# Mutations in a nanobody designed against importin subunit beta-3

The target was importin subunit beta-3 from *Coemansia*.

Target sequence: MSSYEQTAALLKGLMSNLMSTDNNVRSQAETALNSEWRDVQPQTLLGSLAFLVHRDNEATARAFAAVLLRRIAFQDVKAGDNKEDERTVWSLVPNGVHQAVKNELLGALKDETDRGTRHKLCDTISEITNNEGKNALVFSV

Starting nanobody, numbered sequentially rather than by an antibody scheme: QVQLQESGGGLVQAGGSLRLSCAVSGITVSDYTFYWYRQAPGKQRELVAIIFINDKTAYADSAKGRFTISRDNTKNTVYLQMDNLKPEDTAVYYCNALNTGDKYWGQGTQVTVSS

Here is the predicted structure of the unmutated complex.
């Protein structure tokens, strides 16, 4: 069992609370996402979200994971006083994580039949492609 | 002053069970999401189980079906029931409390599972 698969179950529990109508439940889930995943283990977070995009049984969860993946991956890290040092979470994780994410997203693109989920998936793939510019070789396969 | 005190660790044979307790003072457990983390020597700390403020739970796949997180608000205590223990579960186990403004850690309790 991959570390992404192992962590994905924990993350799916968190995602349920990110969609809660209860403001306190939702706010605590957002804090946990930021402090326990994004800030501490961004590699695992991105890989596990990609796993959920492809492998989760629920179309709503796959779609939400795709949106969340895109939003987290391209957040600015340390949006401080040095604008020359603008980096995204995506830029700070190793190339192995990029490849793992891309492989899951390509698999998801092949397998996904729900129209709404497919739309969100395509949005996420497009943003990764745009972020990498002309390095489209990974998605040409 | 907030204090999280883990207890219930120890040495157990593979296949056995332990119940960890995280006794909490200075905060009310129902206002916080609680986590159990574990860390084996030379490895990164990993998240094992979560209980959210709405009592929903989540587990790492390695723990699912074997571990159960719960809380008792009248005792202000969080538990981790660990069944069918394996040598791979050997680690220091930590409880952690989190809300929007605060994060607290316990000191940890050692769990050792012999083959």
């Amino acid at each position: 069992m991959s570390s992404y698969e192992q962590t994905a179950a924990l993350l799916k529990g968190l995602m349920s609370n990110l969609m809660s109508t209860d403001n306190n439940v939702r706010s605590q889930a957002e804090t946990a996402l930021n402090s326990e995943w994004r800030d501490v283990q961004p590699q695992t977070l991105l890989g596990s979200l990609a796993f959920l995009v492809h492998r989760d049984n629920e179309a709503t969860a796959r779609a939400f994971a795709a949106v969340l993946l895109r939003r987290i991956a391209f957040q600015d890290v340390k949006a401080g006083d040095n604008k020359e040092d603008e980096r995204t979470v995506w830029s700070l994780v190793p190339n192995g994580v990029h490849q793992a994410v891309k492989n899951e997203l390509l698999g998801a693109l092949k397998d996904e039949t729900d129209r709404g989920t497919r739309h969100k998936l395509c949005d996420t793939i497009s943003e990764i492609t745009n972020n990498e510019g002309k390095n489209a070789l990974v998605f040409s396969v | 002053q907030v204090q999280l005190q883990e207890s219930g660790g120890g040495l157990v044979q593979a296949g056995g069970s332990l119940r960890l307790s995280c006794a909490v003072s200075g905060i009310t457990v129902s206002d916080y999401t609680f986590y159990w983390y574990r860390q084996a020597p030379g490895k990164q700390r990993e998240l094992v189980a979560i209980i959210f403020i709405n009592d929903k739970t989540a587990y790492a796949d390695s723990a699912k079906g074997r571990f159960t997180i719960s809380r008792d608000n009248t005792k202000n205590t969080v538990y981790l029931q660990m069944d069918n223990l394996k040598p791979e579960d050997t680690a220091v186990y930590y409880c952690n409390a989190l809300n929007t403004g605060d994060k607290y850690w316990g000191q940890g309790t050692q769990v050792t599972v012999s083959s």

All complexes were modelled, and the binding outcomes drawn from them were predictions rather than measurements.

## Threonine 33 to serine and asparagine 99 to serine

Mutating threonine 33 to serine in CDR1 and asparagine 99 to serine in CDR3 moved predicted binding upward from the starting nanobody. Thr33 had hydrogen-bonded to target Gln28 through both backbone and side chain, and Asn99 had rested against the same residue. The smaller serines only grazed Gln28, with Ser99 also brushing target Thr31. Binder Phe52, Ile53 and Thr100 lost their packing against target Asn17, Asn24 and Ser27, respectively.

These losses did not explain the gain, and neither mutation could be credited alone. Both were carried forward in the template, the best design so far and the parent of each new variant.

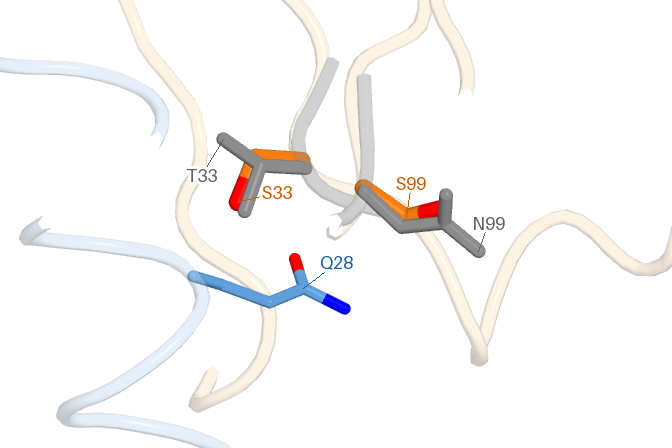
Threonine 33 to serine and asparagine 99 to serine beside target Gln28, with old side chains in gray, new ones in orange and the target in blue. Throughout, dashed lines are the polar contacts of just the one model drawn; a bond that most other predictions lack is treated as absent in the text.

## Lysine 103 to phenylalanine

The lysine 103 to phenylalanine mutant looked like a large step backward in predicted binding. In the template, this CDR3 lysine formed a salt bridge with target Glu36. The variant could not be placed reliably on the target, so its contacts were unknown. An aromatic ring has no positive charge to offer a carboxylate, which made the lost charge pair a plausible cause.

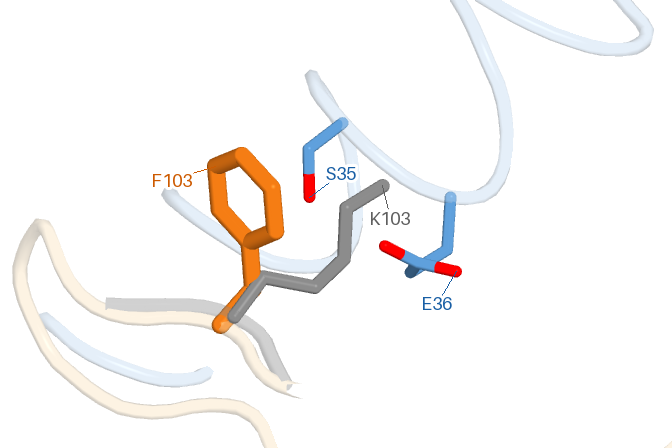
Lysine 103 to phenylalanine, overlaid on the earlier design's pose, with target Ser35 and Glu36.

## Glycine 101 to lysine

The glycine 101 to lysine variant outperformed the template in predicted binding. Gly101, in CDR3, had made only glancing contact with target Thr31, and the lysine found no lasting partner. Its neighbour Thr100, however, gained packing against target Ser27 and Gln28. The benefit may therefore have been indirect, since replacing a flexible glycine can restrict a loop to fewer shapes. Lys101 joined the template.

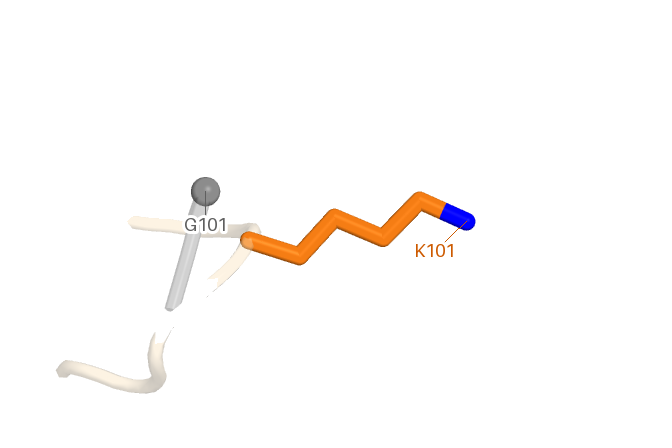
Glycine 101 to lysine, with no target residue near enough to be drawn.

## Isoleucine 53 to tryptophan

With the template as the baseline, isoleucine 53 to tryptophan sharply lowered predicted affinity. Ile53, in CDR2, had lain against Val25 and Gln28 on a target helix, whereas the variant had no dependable binding arrangement. The indole was possibly too bulky for a site that suited a compact, branched side chain. Isoleucine was retained.

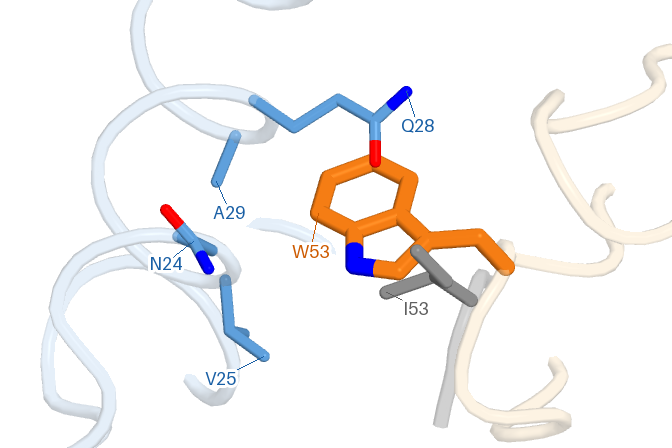
Isoleucine 53 to tryptophan, with target Asn24, Val25, Gln28 and Ala29.

## Lysine 56 to isoleucine

For lysine 56 to isoleucine, the direction of predicted binding was downward. The CDR2 lysine had donated a hydrogen bond to target Ser16, while the shorter, nonpolar isoleucine merely skimmed Ser16 and Asn17. Binder Ser33 gained a backbone hydrogen bond to target Gln28, which apparently did not compensate. This polar patch of the target seemed poorly matched to a hydrocarbon side chain, and the mutation was dropped.

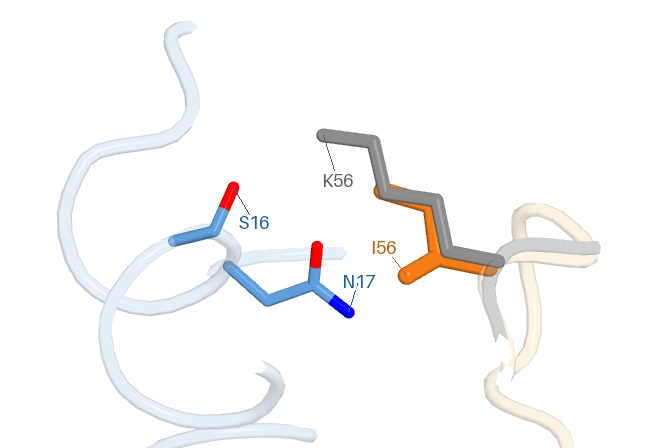
Lysine 56 to isoleucine, with target Ser16 and Asn17.

## Lysine 103 to threonine

In the predictions, the lysine 103 to threonine mutant looked like a major setback. The template's salt bridge to target Glu36 could no longer form, and the modelling settled on no trustworthy complex. A small polar residue had now failed where a large aromatic one had, suggesting that the lysine's charge and reach were what mattered. Lys103 stayed.

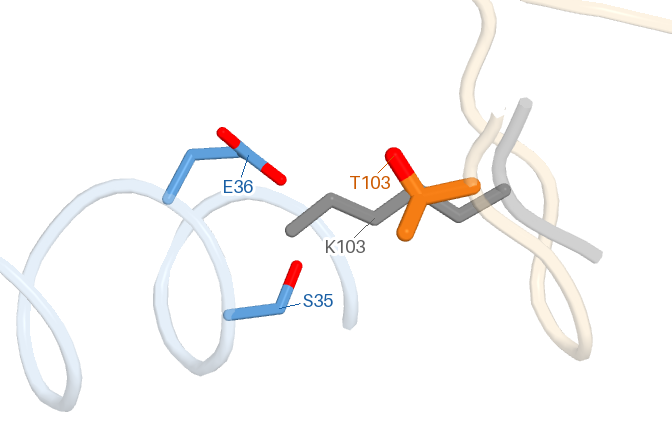
Lysine 103 to threonine, with target Ser35 and Glu36.

## Threonine 100 to valine

The computed binding of the threonine 100 to valine variant paralleled that of the template. Both side chains at this CDR3 position sat against target Ser27 and Gln28. Valine has nearly the shape of threonine, with a methyl group in place of the hydroxyl, so the contact appeared to depend more on shape than on polarity. Binder Asp61 lost its contact with target Met1 at no evident cost. The template kept threonine.

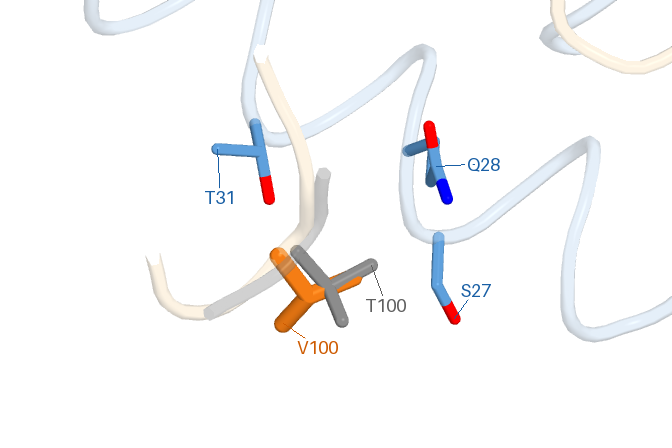
Threonine 100 to valine, with target Ser27, Gln28 and Thr31.

## Tyrosine 32 to phenylalanine

Relative to the template, tyrosine 32 to phenylalanine kept predicted affinity at baseline. Either ring at this CDR1 position made only marginal contact with target Gln28, so the tyrosine hydroxyl probably contributed little. The adjacent Ser33 gained a backbone hydrogen bond to Gln28 without any net benefit, and the mutation was not adopted.

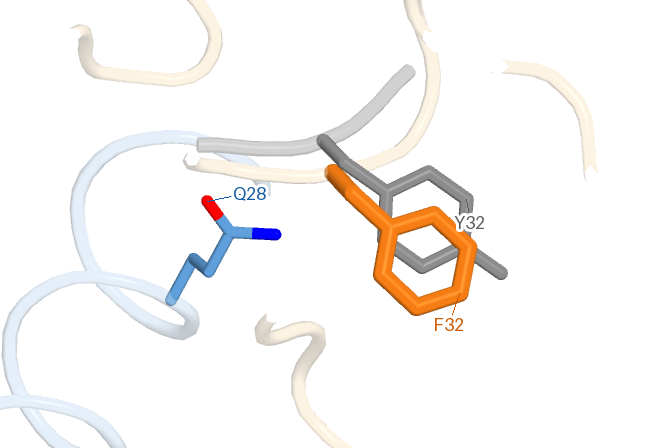
Tyrosine 32 to phenylalanine, with target Gln28.

## Leucine 98 to glutamine

Mutating leucine 98 to glutamine moved predicted binding downward. The CDR3 leucine had packed against target Ala32 and Glu36, and glutamine exchanged that packing for a hydrogen bond to Glu36. Elsewhere, binder Phe52 gained contact with target Asn17, while the hydrogen bond between the backbones of binder Asp61 and target Gln6 was lost. A polar bond that must compete with water may have been worth less here than nonpolar packing. Leucine was retained.

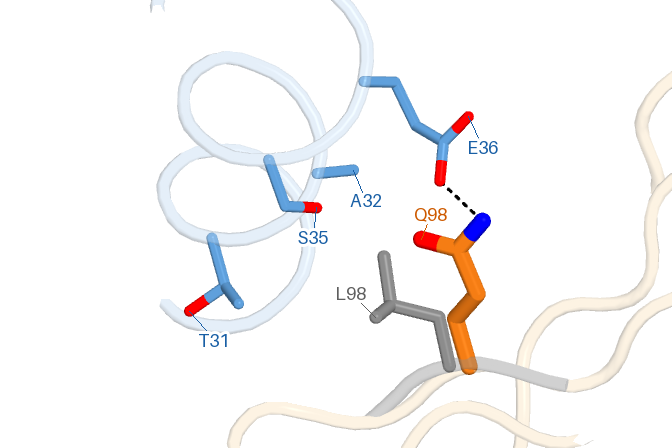
Leucine 98 to glutamine, with target Thr31, Ala32, Ser35 and Glu36.

## Asparagine 96 to arginine

The asparagine 96 to arginine mutant looked like an improvement in predicted binding. Asn96, at the base of CDR3, had scarcely reached target Glu36. The longer arginine lay against that glutamate and formed a salt bridge with it. Binder Lys103 gave up its own bridge to Glu36 and settled against target Ser35, and the backbone-to-backbone hydrogen bond between binder Asp61 and target Gln6 was lost.

Glu36 thus kept a positive partner, and the gain plausibly arose because arginine supplied packing as well as charge. Arg96 was carried into the template.

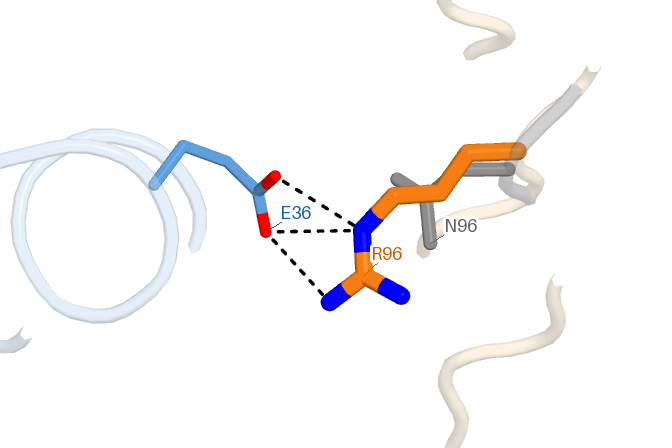
Asparagine 96 to arginine, with target Glu36.

## Isoleucine 53 to phenylalanine

The isoleucine 53 to phenylalanine variant underperformed the template in modelled binding. The ring met the same target residues as isoleucine, Val25 and Gln28, and binder Leu98 gained contact with target Glu36. The contacts alone therefore did not account for the decline. Taken with the tryptophan result, it suggested that a flat ring fitted this surface less well than a branched aliphatic chain. The template was unchanged.

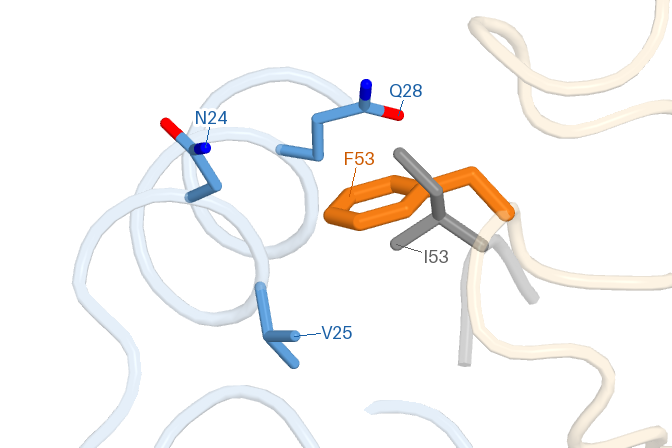
Isoleucine 53 to phenylalanine, with target Asn24, Val25 and Gln28.

## Serine 99 to alanine

Serine 99 to alanine shifted predicted binding in neither direction. Like serine, alanine at this CDR3 position only brushed target Gln28 and Thr31, so the hydroxyl seemed dispensable. Other changes appeared to cancel out. Binder Asp61 regained its bond to the backbone of target Gln6 as binder Ser62 lost a hydrogen bond to that residue. In CDR3, Leu98 gained contact with target Glu36, and Thr100 traded packing against target Gln28 for a backbone hydrogen bond to Thr31. Serine was kept.

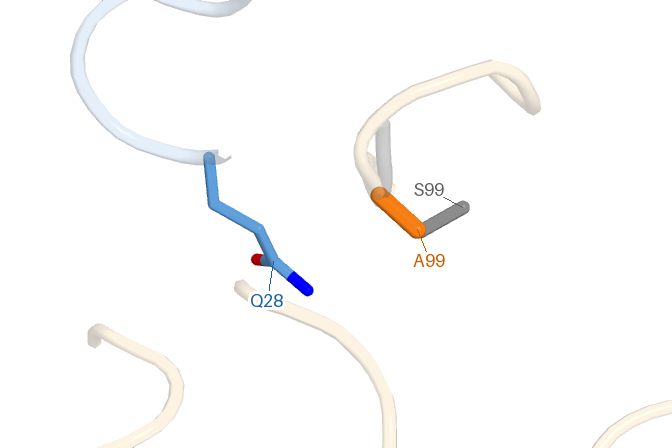
Serine 99 to alanine, with target Gln28.

## Isoleucine 53 to tyrosine

Compared with the template, isoleucine 53 to tyrosine lowered predicted affinity. Tyrosine preserved the contacts with target Val25 and Gln28 and extended to Asn24, but a wider footprint did not mean a better fit. Every aromatic residue tried here had fared worse than isoleucine, and the largest fared worst, consistent with a preference for a compact side chain. Ile53 again remained.

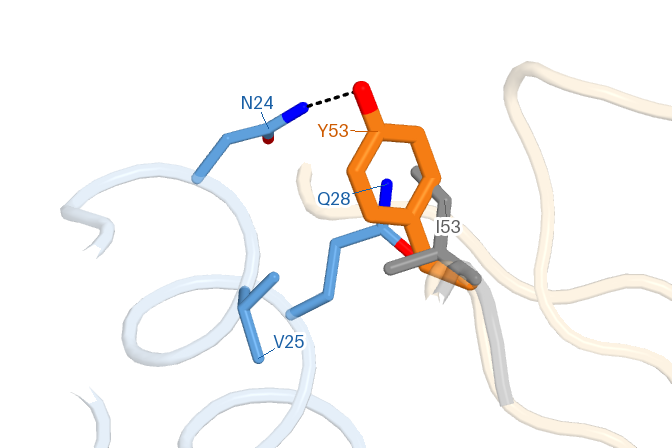
Isoleucine 53 to tyrosine, with target Asn24, Val25 and Gln28.

## Leucine 98 to isoleucine

The leucine 98 to isoleucine mutant looked about level with the template in predicted binding. Leucine at this stage rested on target Ala32. Isoleucine touched both Ala32 and Glu36, and binder Tyr35 gained packing against target Trp37. Set beside the decline with glutamine, this suggested that nonpolar character mattered more at position 98 than the exact branching. The mutation was not carried forward.

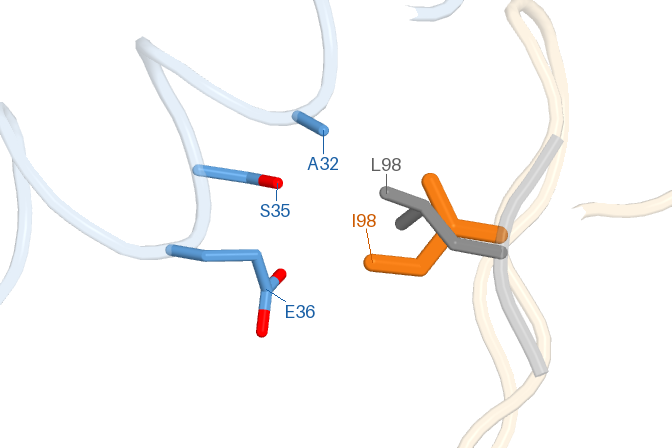
Leucine 98 to isoleucine, with target Ala32, Ser35 and Glu36.

## Aspartate 31 to asparagine and alanine 58 to tyrosine

The variant combining aspartate 31 to asparagine with alanine 58 to tyrosine fell short of the template in predicted binding. In CDR1, Asn31 kept the backbone hydrogen bond that aspartate had made to target Gln28. In CDR2, Ala58 had sat against target Leu10. Tyrosine instead lay over target Gly13 and hydrogen-bonded to its backbone and to Ser16 and Asn17. Binder Phe52 exchanged contact with Gly13 for contact with Asn17, and binder Leu98 gained packing against target Glu36.

The new hydrogen bonds may not have repaid the lost Leu10 contact and the disturbance of Phe52. However, a charge was also removed at position 31, and neither mutation was tested alone. Both were discarded.

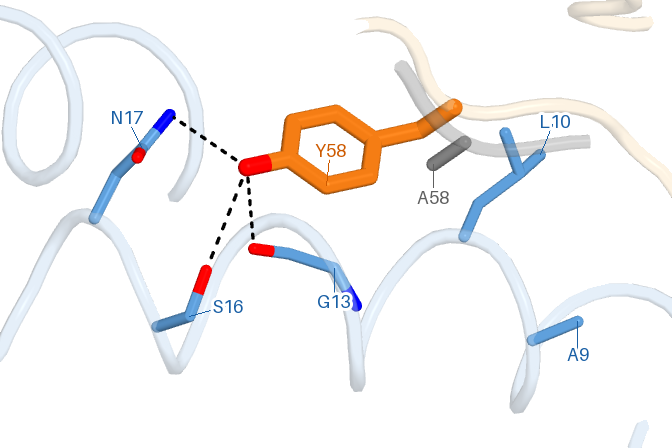
Alanine 58 to tyrosine, with target Ala9, Leu10, Gly13, Ser16 and Asn17.

## The final design and the target's preferences

The best design carried threonine 33 to serine, asparagine 96 to arginine, asparagine 99 to serine and glycine 101 to lysine. Its predicted binding was far better than that of the starting nanobody, and its interface was modelled with confidence.

Final sequence: QVQLQESGGGLVQAGGSLRLSCAVSGITVSDYSFYWYRQAPGKQRELVAIIFINDKTAYADSAKGRFTISRDNTKNTVYLQMDNLKPEDTAVYYCRALSTKDKYWGQGTQVTVSS

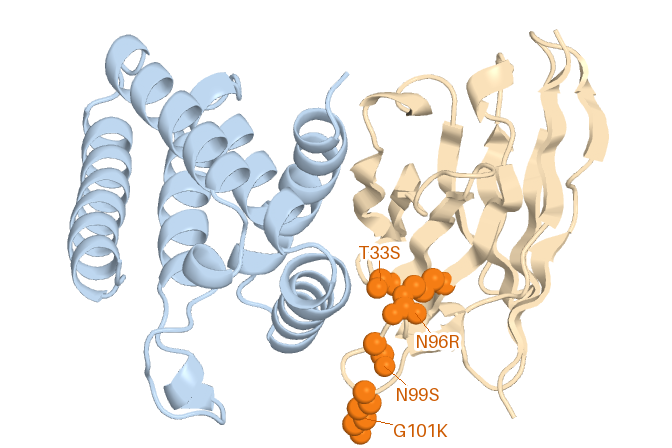
The final complex, with the target in pale blue, the binder in pale orange and side chains that differ from the start as orange spheres.

The predictions favored a long, positively charged side chain within reach of target Glu36. Arg96 filled that role in the final design. Lys103 had filled it earlier, when neutral replacements were very costly, but was not retested once arginine was present. Nearby, the predictions favored compact aliphatic residues: isoleucine at binder position 53 against target Val25 and Gln28, and leucine or isoleucine at 98 against target Ala32. Threonine and valine served about equally at 100. Lysine at 101 and the paired serines at 33 and 99 were preferred despite making little direct contact.

The rest of the modelled interface was largely untested. Binder Leu47, Ile50, Ala58 and Ala60 formed a nonpolar cluster around target Leu10, and binder Phe52 covered target Gly13 and Leu14. Binder Tyr35 and Tyr37 engaged target Glu36. Hydrogen bonds linked binder Asp31 to target Gln28, binder Asn54 to target Asn17, and binder Asp61 and Ser62 to target Gln6.

The predictions disfavored aromatic rings at binder position 53, glutamine at 98, isoleucine at 56, and tyrosine at 58 combined with asparagine at 31. Added contacts or hydrogen bonds were no assurance of better computed binding. The favored binder kept its compact nonpolar side chains against the target's helices and did not leave Glu36 without a positive partner.